# Mutating a nanobody against plant TOM20

The target was the plant-specific mitochondrial import receptor subunit TOM20.

Target sequence: MDLQQNDFDHLLLYEHARKTAEAGYAKNPLDADNLTRWGGALLELSQFQTLPEAKKMIEDAVSKLEEALVVNPKKHGTLWSLGKAHTSQAFLIPDCDEAKVYFDKGAEYFQQAVDEVRSLFG

Starting nanobody (both chains numbered sequentially, without antibody numbering): QVQLVESGGGLVQAGGSLRLSCAASGSISSTNRMGWYRQAPGKQRELVAAIVAGYPTYYADSVKGRFTISRDNAKNTVYLQMNSLKPGDTAVYYCNLRSMDGAEFYDYWGQGTQVTVSS

All structures and binding effects here came from computation, not from experiment.

## Design 1: Y55F

The predicted binding call for Y55F, in the nanobody's CDR2, was a loss. Tyrosine had hydrogen-bonded to the target's S46 and packed against S46, Q47, A54 and L92. Phenylalanine kept that packing and added the target's I58, but had no hydroxyl for the bond, which suggests the polar tip was useful here. The starting sequence remained the working design.

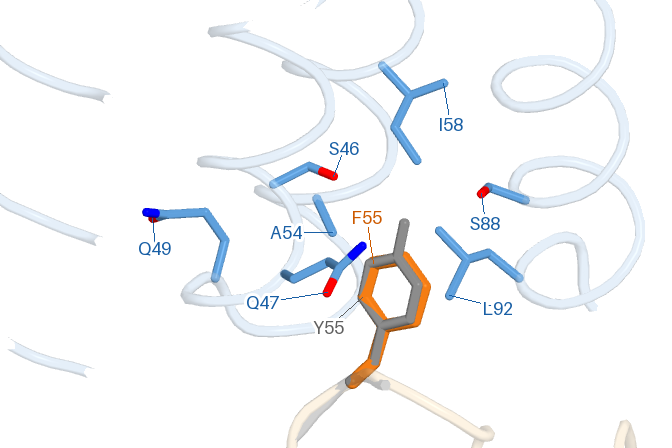
Y55F near the target's S46, Q47, A54 and L92, with the old side chain gray, the new one orange and target residues blue. Each close-up shows one of several predicted models, with close polar atoms joined by dashes; the discussion ignores those that don't recur across predictions.

## Design 2: R98L

R98L, when placed in the working design, shifted predicted binding sharply for the worse. This CDR3 arginine had hydrogen-bonded to the target's backbone at A90, I93 and P94 while resting against F91. Leucine's side chain cannot donate hydrogen bonds, and the variant had no reliable binding pose.

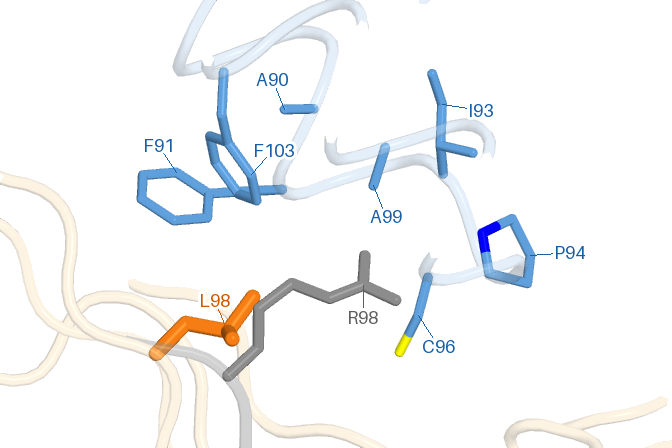
R98L with the target's A90, F91, I93 and P94.

## Design 3: R98A

With R98A, the modelled complex seemed far more loosely bound. Alanine removed the arginine's reach as well as its hydrogen-bonding group, and again no convincing pose emerged. Since a small and a bulky nonpolar residue fared alike, the missing bonds to the target's backbone were the likely cause. R98 stayed.

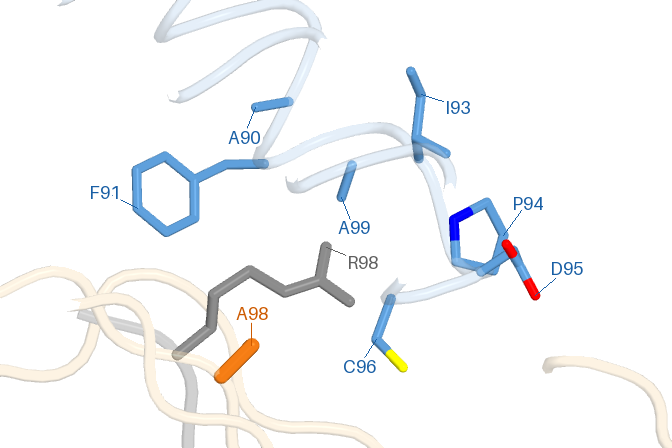
R98A beside the target's A90, F91, I93 and P94.

## Design 4: V52F

For V52F, in CDR2, the computed verdict was a gain. Phenylalanine touched the same target residues as valine, F91 and L92, but its ring probably covered that hydrophobic patch more fully. Packing around the target's F91 also rearranged: the nanobody's Y55 gained contact, while its N32, R98 and F105 lost theirs. V52F joined the working design.

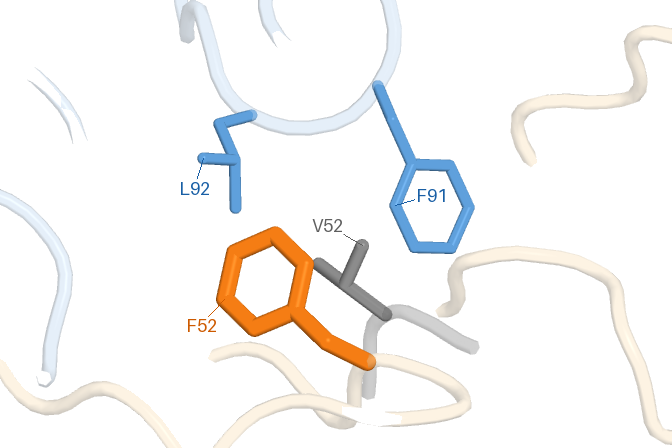
V52F with the target's F91 and L92.

## Design 5: R33V/A103V

Engineered into the working design, R33V/A103V greatly loosened predicted binding. R33, in CDR1, had lain against the target's F91, whereas A103, in CDR3, only grazed the target's F103. The variant could not be placed with confidence. Shortening R33 may have cost useful packing, but the two effects could not be separated, and neither mutation was kept.

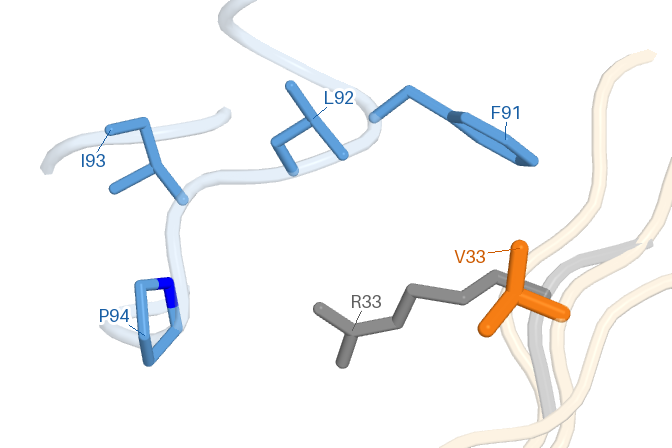
R33V laid onto the earlier design's pose, near the target's F91, L92 and P94.

## Design 6: F52W

The predicted call for F52W was a large loss. Phenylalanine had contacted the target's F91 and L92, and tryptophan retained only L92. The nanobody's Y55 also left F91, while its T31 and R98 gained contact there. The double ring was perhaps too bulky to sit against both hydrophobic side chains, and F52 stayed.

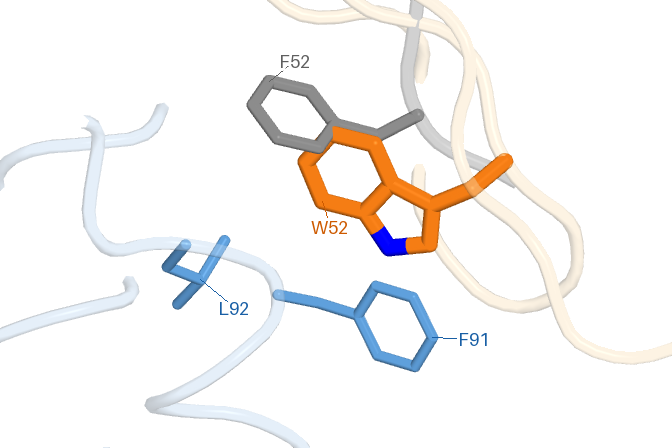
F52W next to the target's F91 and L92.

## Design 7: D107R

Placed in the working design, D107R moved predicted binding strongly in the unfavorable direction. The CDR3 aspartate had packed against the target's C96, and the arginine variant had no dependable pose. A longer, oppositely charged side chain might have crowded this spot or disturbed the nearby nanobody R98, though the contacts did not establish why. D107 was retained.

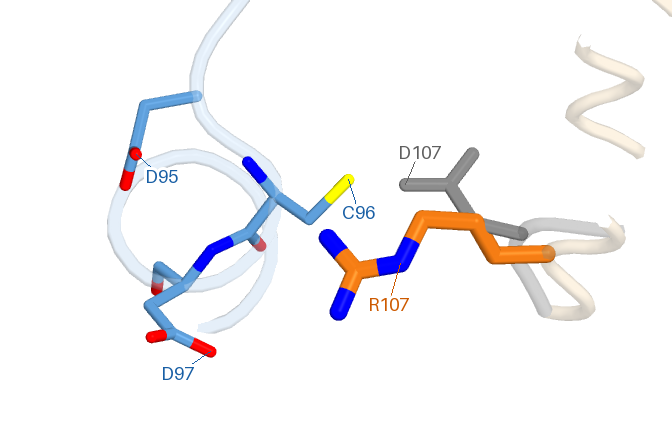
D107R overlaid on the earlier design's pose, with the target's D95, C96 and D97.

## Design 8: R98Y/F105H

With R98Y/F105H, both in CDR3, the complex seemed much more weakly bound in the prediction. R98 had bonded to the target's backbone at A90, I93 and P94, and F105 had covered the target's A99, K100 and F103. Tyrosine cannot reproduce arginine's spread of hydrogen-bond donors, and histidine is more polar than phenylalanine. Either could explain the lack of a credible pose, and both were dropped.

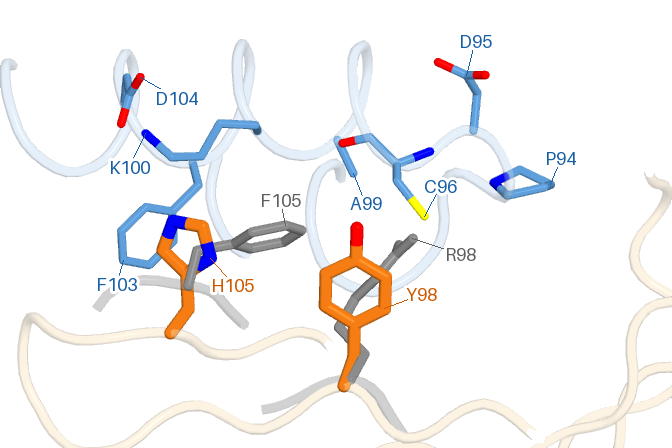
R98Y/F105H laid onto the earlier design's pose, near the target's P94, A99, K100 and F103.

## Design 9: R33Y/G102S

R33Y/G102S drew a computed verdict of a loss. Where R33 had packed on the target's F91, tyrosine only brushed L51, F91 and L92. In CDR3, G102 had grazed the target's F103, and serine made no consistent contact.

The nanobody's N32 picked up the target's F91, and its F52 and Y55 reached L51. However, Y55 left F91, and framework residues Y37 and L47 lost their backbone hydrogen bond and packing, respectively, at the target's P94. That exchange may have been the cost, though neither mutation could be singled out. The pair was not kept.

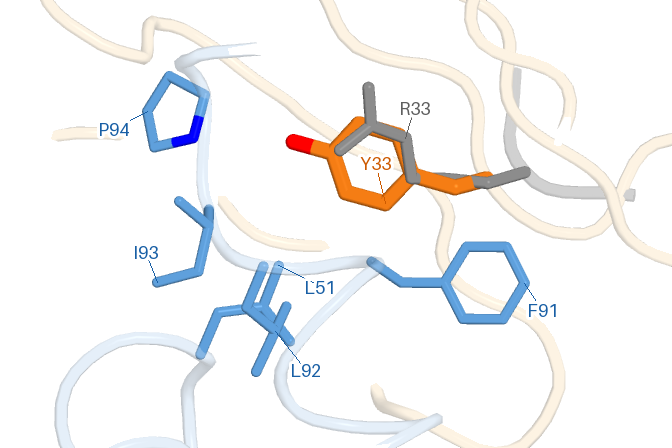
R33Y with the target's L51, F91, L92 and P94.

## Design 10: A103S/F105M

Introduced together into CDR3, A103S/F105M tightened predicted binding. Serine, like alanine, scarcely met the target's F103, and methionine packed on the same target residues as phenylalanine: A99, K100 and F103. The new contacts were elsewhere, as the nanobody's R33 bonded to the target's L92 backbone and its R98 to the F91 backbone.

A flexible methionine may have let the loop settle better, but the gain belonged to the pair. Both joined V52F in the working design.

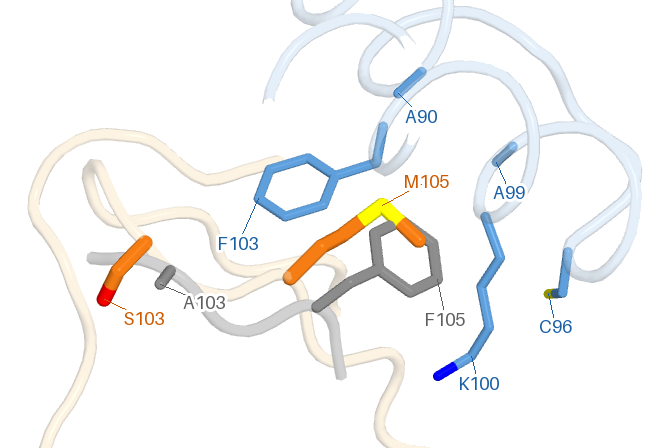
A103S/F105M near the target's A99, K100 and F103.

## Design 11: F52L/S103A

The predicted binding call for F52L/S103A was essentially no change. Leucine kept the target's F91 but lost L92, and the nanobody's Y55 no longer packed on the target's S46. Alanine skimmed the target's F103 just as serine had. A medium-sized hydrophobic residue therefore seemed acceptable at nanobody position 52, although the two mutations could have offset each other. The working design kept F52 and S103.

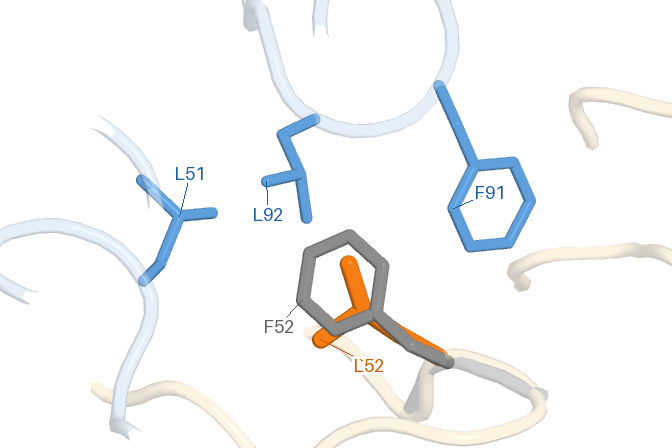
F52L with the target's L51, F91 and L92.

## Design 12: Y55S/Y58I

Y55S/Y58I, when placed in the working design, shifted predicted binding far downward. Of these CDR2 tyrosines, Y55 had spanned the target's S46, Q47, A54, F91 and L92, while Y58 lay against L51 and P52. No trustworthy pose was found. Removing both rings probably gave up too much packing surface, and both tyrosines stayed.

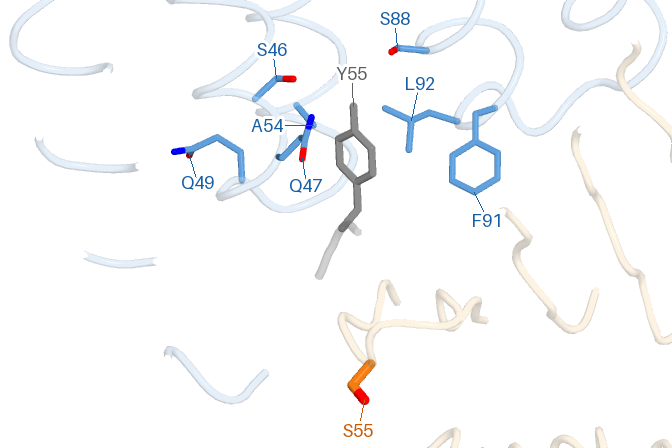
Y55S overlaid on the earlier design's pose, with the target's S46, Q47, A54, F91 and L92.

## Design 13: F52Y/R98A

With F52Y/R98A, the modelled complex appeared far less tightly bound, and its pose was uncertain. Tyrosine added a hydroxyl to the ring that had met the target's F91 and L92, while alanine removed the side chain bonding to the target's A90, F91 and I93 backbone. R98A alone had already caused a large predicted loss, so this said little about F52Y. Neither was kept.

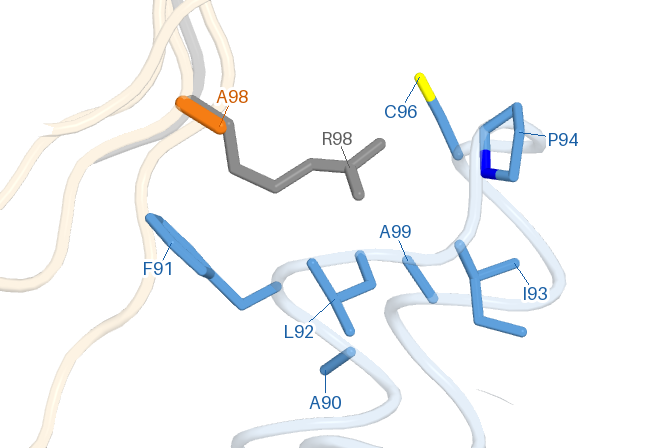
R98A laid onto the earlier design's pose, beside the target's A90, F91 and I93.

## Design 14: Y58W/D107G

For Y58W/D107G, the computed verdict was a large loss. Tryptophan enlarged the ring that had rested on the target's L51 and P52, and glycine removed the side chain touching its C96. Crowding in CDR2 or extra flexibility in CDR3 could have been responsible, but there was no reliable pose to distinguish them. The working design was unchanged.

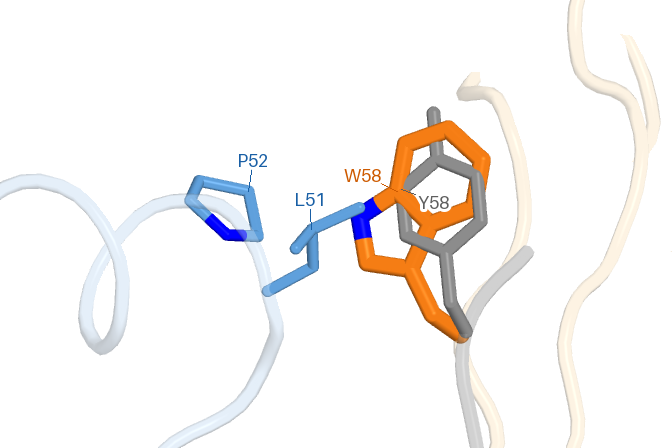
Y58W overlaid on the earlier design's pose, near the target's L51 and P52.

## Design 15: Y58M

Engineered into the working design, Y58M loosened predicted binding. Methionine kept the target's L51 but traded P52 for L92 and P94, and the nanobody's Y55 gained the target's I58. Meanwhile, the nanobody's R33 lost its backbone bond to the target's L92, F52 lost its packing on L92, and Y37 its packing on P94. The flexible chain seemed to intrude on its neighbors' contacts, and Y58 stayed.

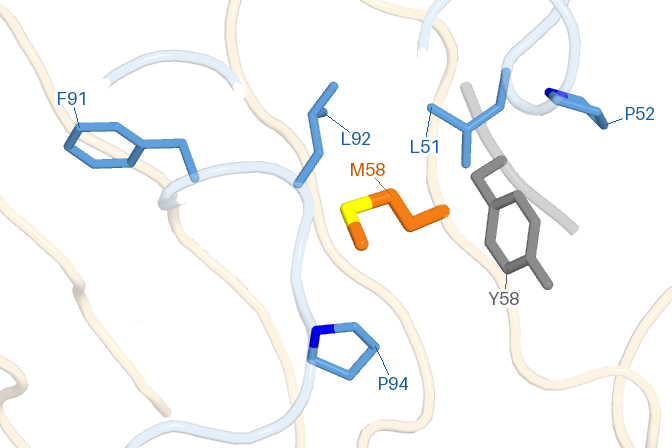
Y58M among the target's L51, P52, L92 and P94.

## Design 16: T31V/Y58W

The predicted call for T31V/Y58W was a steep loss. In CDR1, valine only grazed the target's F91, as threonine had. Tryptophan held the target's L51 but lost P52, and the nanobody's P56 came away from the target's F48. Like design 15, this hinted that tyrosine fit the L51 and P52 surface particularly well, although T31V may have contributed. Both mutations were dropped.

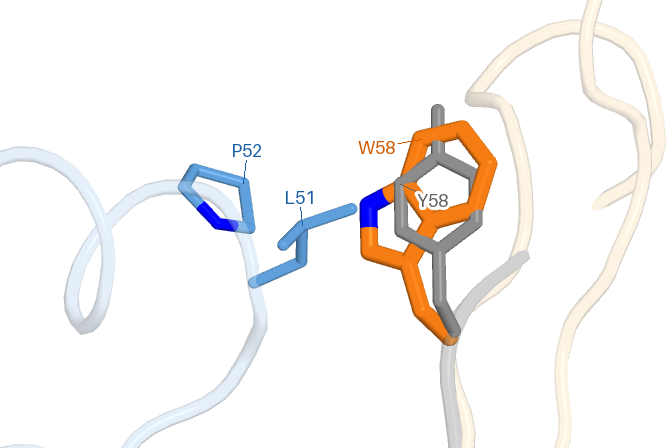
Y58W with the target's L51 and P52.

## Design 17: Y55T

Placed in the working design, Y55T shifted predicted binding heavily for the worse, leaving no convincing pose. Threonine has a hydroxyl, but is probably too short to bridge from the target's S46, Q47 and A54 to its F91 and L92. Together with design 1, this suggested that the position favored the whole tyrosine, ring and hydroxyl alike. Y55 stayed.

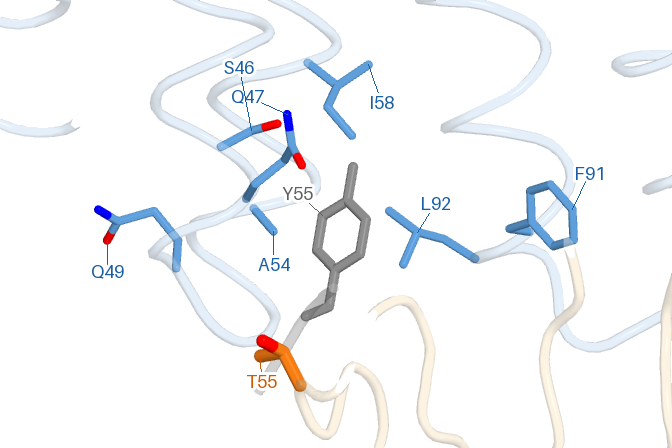
Y55T laid onto the earlier design's pose, with the target's S46, Q47, A54, F91 and L92.

## What TOM20 wants from a binder

The best overall was design 10, carrying V52F/A103S/F105M. It had a confidently modelled interface and was predicted to bind far better than the starting nanobody.

Final sequence: QVQLVESGGGLVQAGGSLRLSCAASGSISSTNRMGWYRQAPGKQRELVAAIFAGYPTYYADSVKGRFTISRDNAKNTVYLQMNSLKPGDTAVYYCNLRSMDGSEMYDYWGQGTQVTVSS

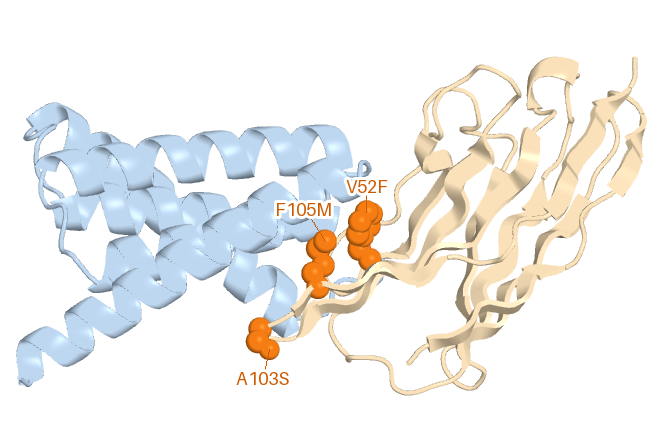
The whole final complex, with the target pale blue, the nanobody pale orange and the side chains that differ from the start as orange spheres.

The predictions favored a binder that covered the target's F91 and L92 and hydrogen-bonded to the backbone from A90 to P94. Nanobody R98 was central, since every design replacing it lost a reliable pose. R33 and framework Y37 supplied further backbone bonds, although R33 was only ever mutated in pairs.

In CDR2, the predictions favored phenylalanine at 52, with leucine a possible alternative, and tyrosines at 55 and 58. Y55 bridged two parts of the target, though its early hydrogen bond to S46 was not seen in the final model. Y58 covered the target's L51 and P52.

In CDR3, methionine at 105, paired with serine at 103, suited the target's A99, K100 and F103, while D107 met its C96. The nanobody's L47, P56, M100 and W109 added packing but were never varied.

The predictions argued against removing R98, shrinking Y55 or dropping its hydroxyl, putting methionine at 58, and placing arginine at 107. They also disfavored tryptophan at 52 and, in paired mutations, at 58. Fit appeared to matter more than bulk, and the favored side chains left the hydrogen bonds to the target's backbone in place.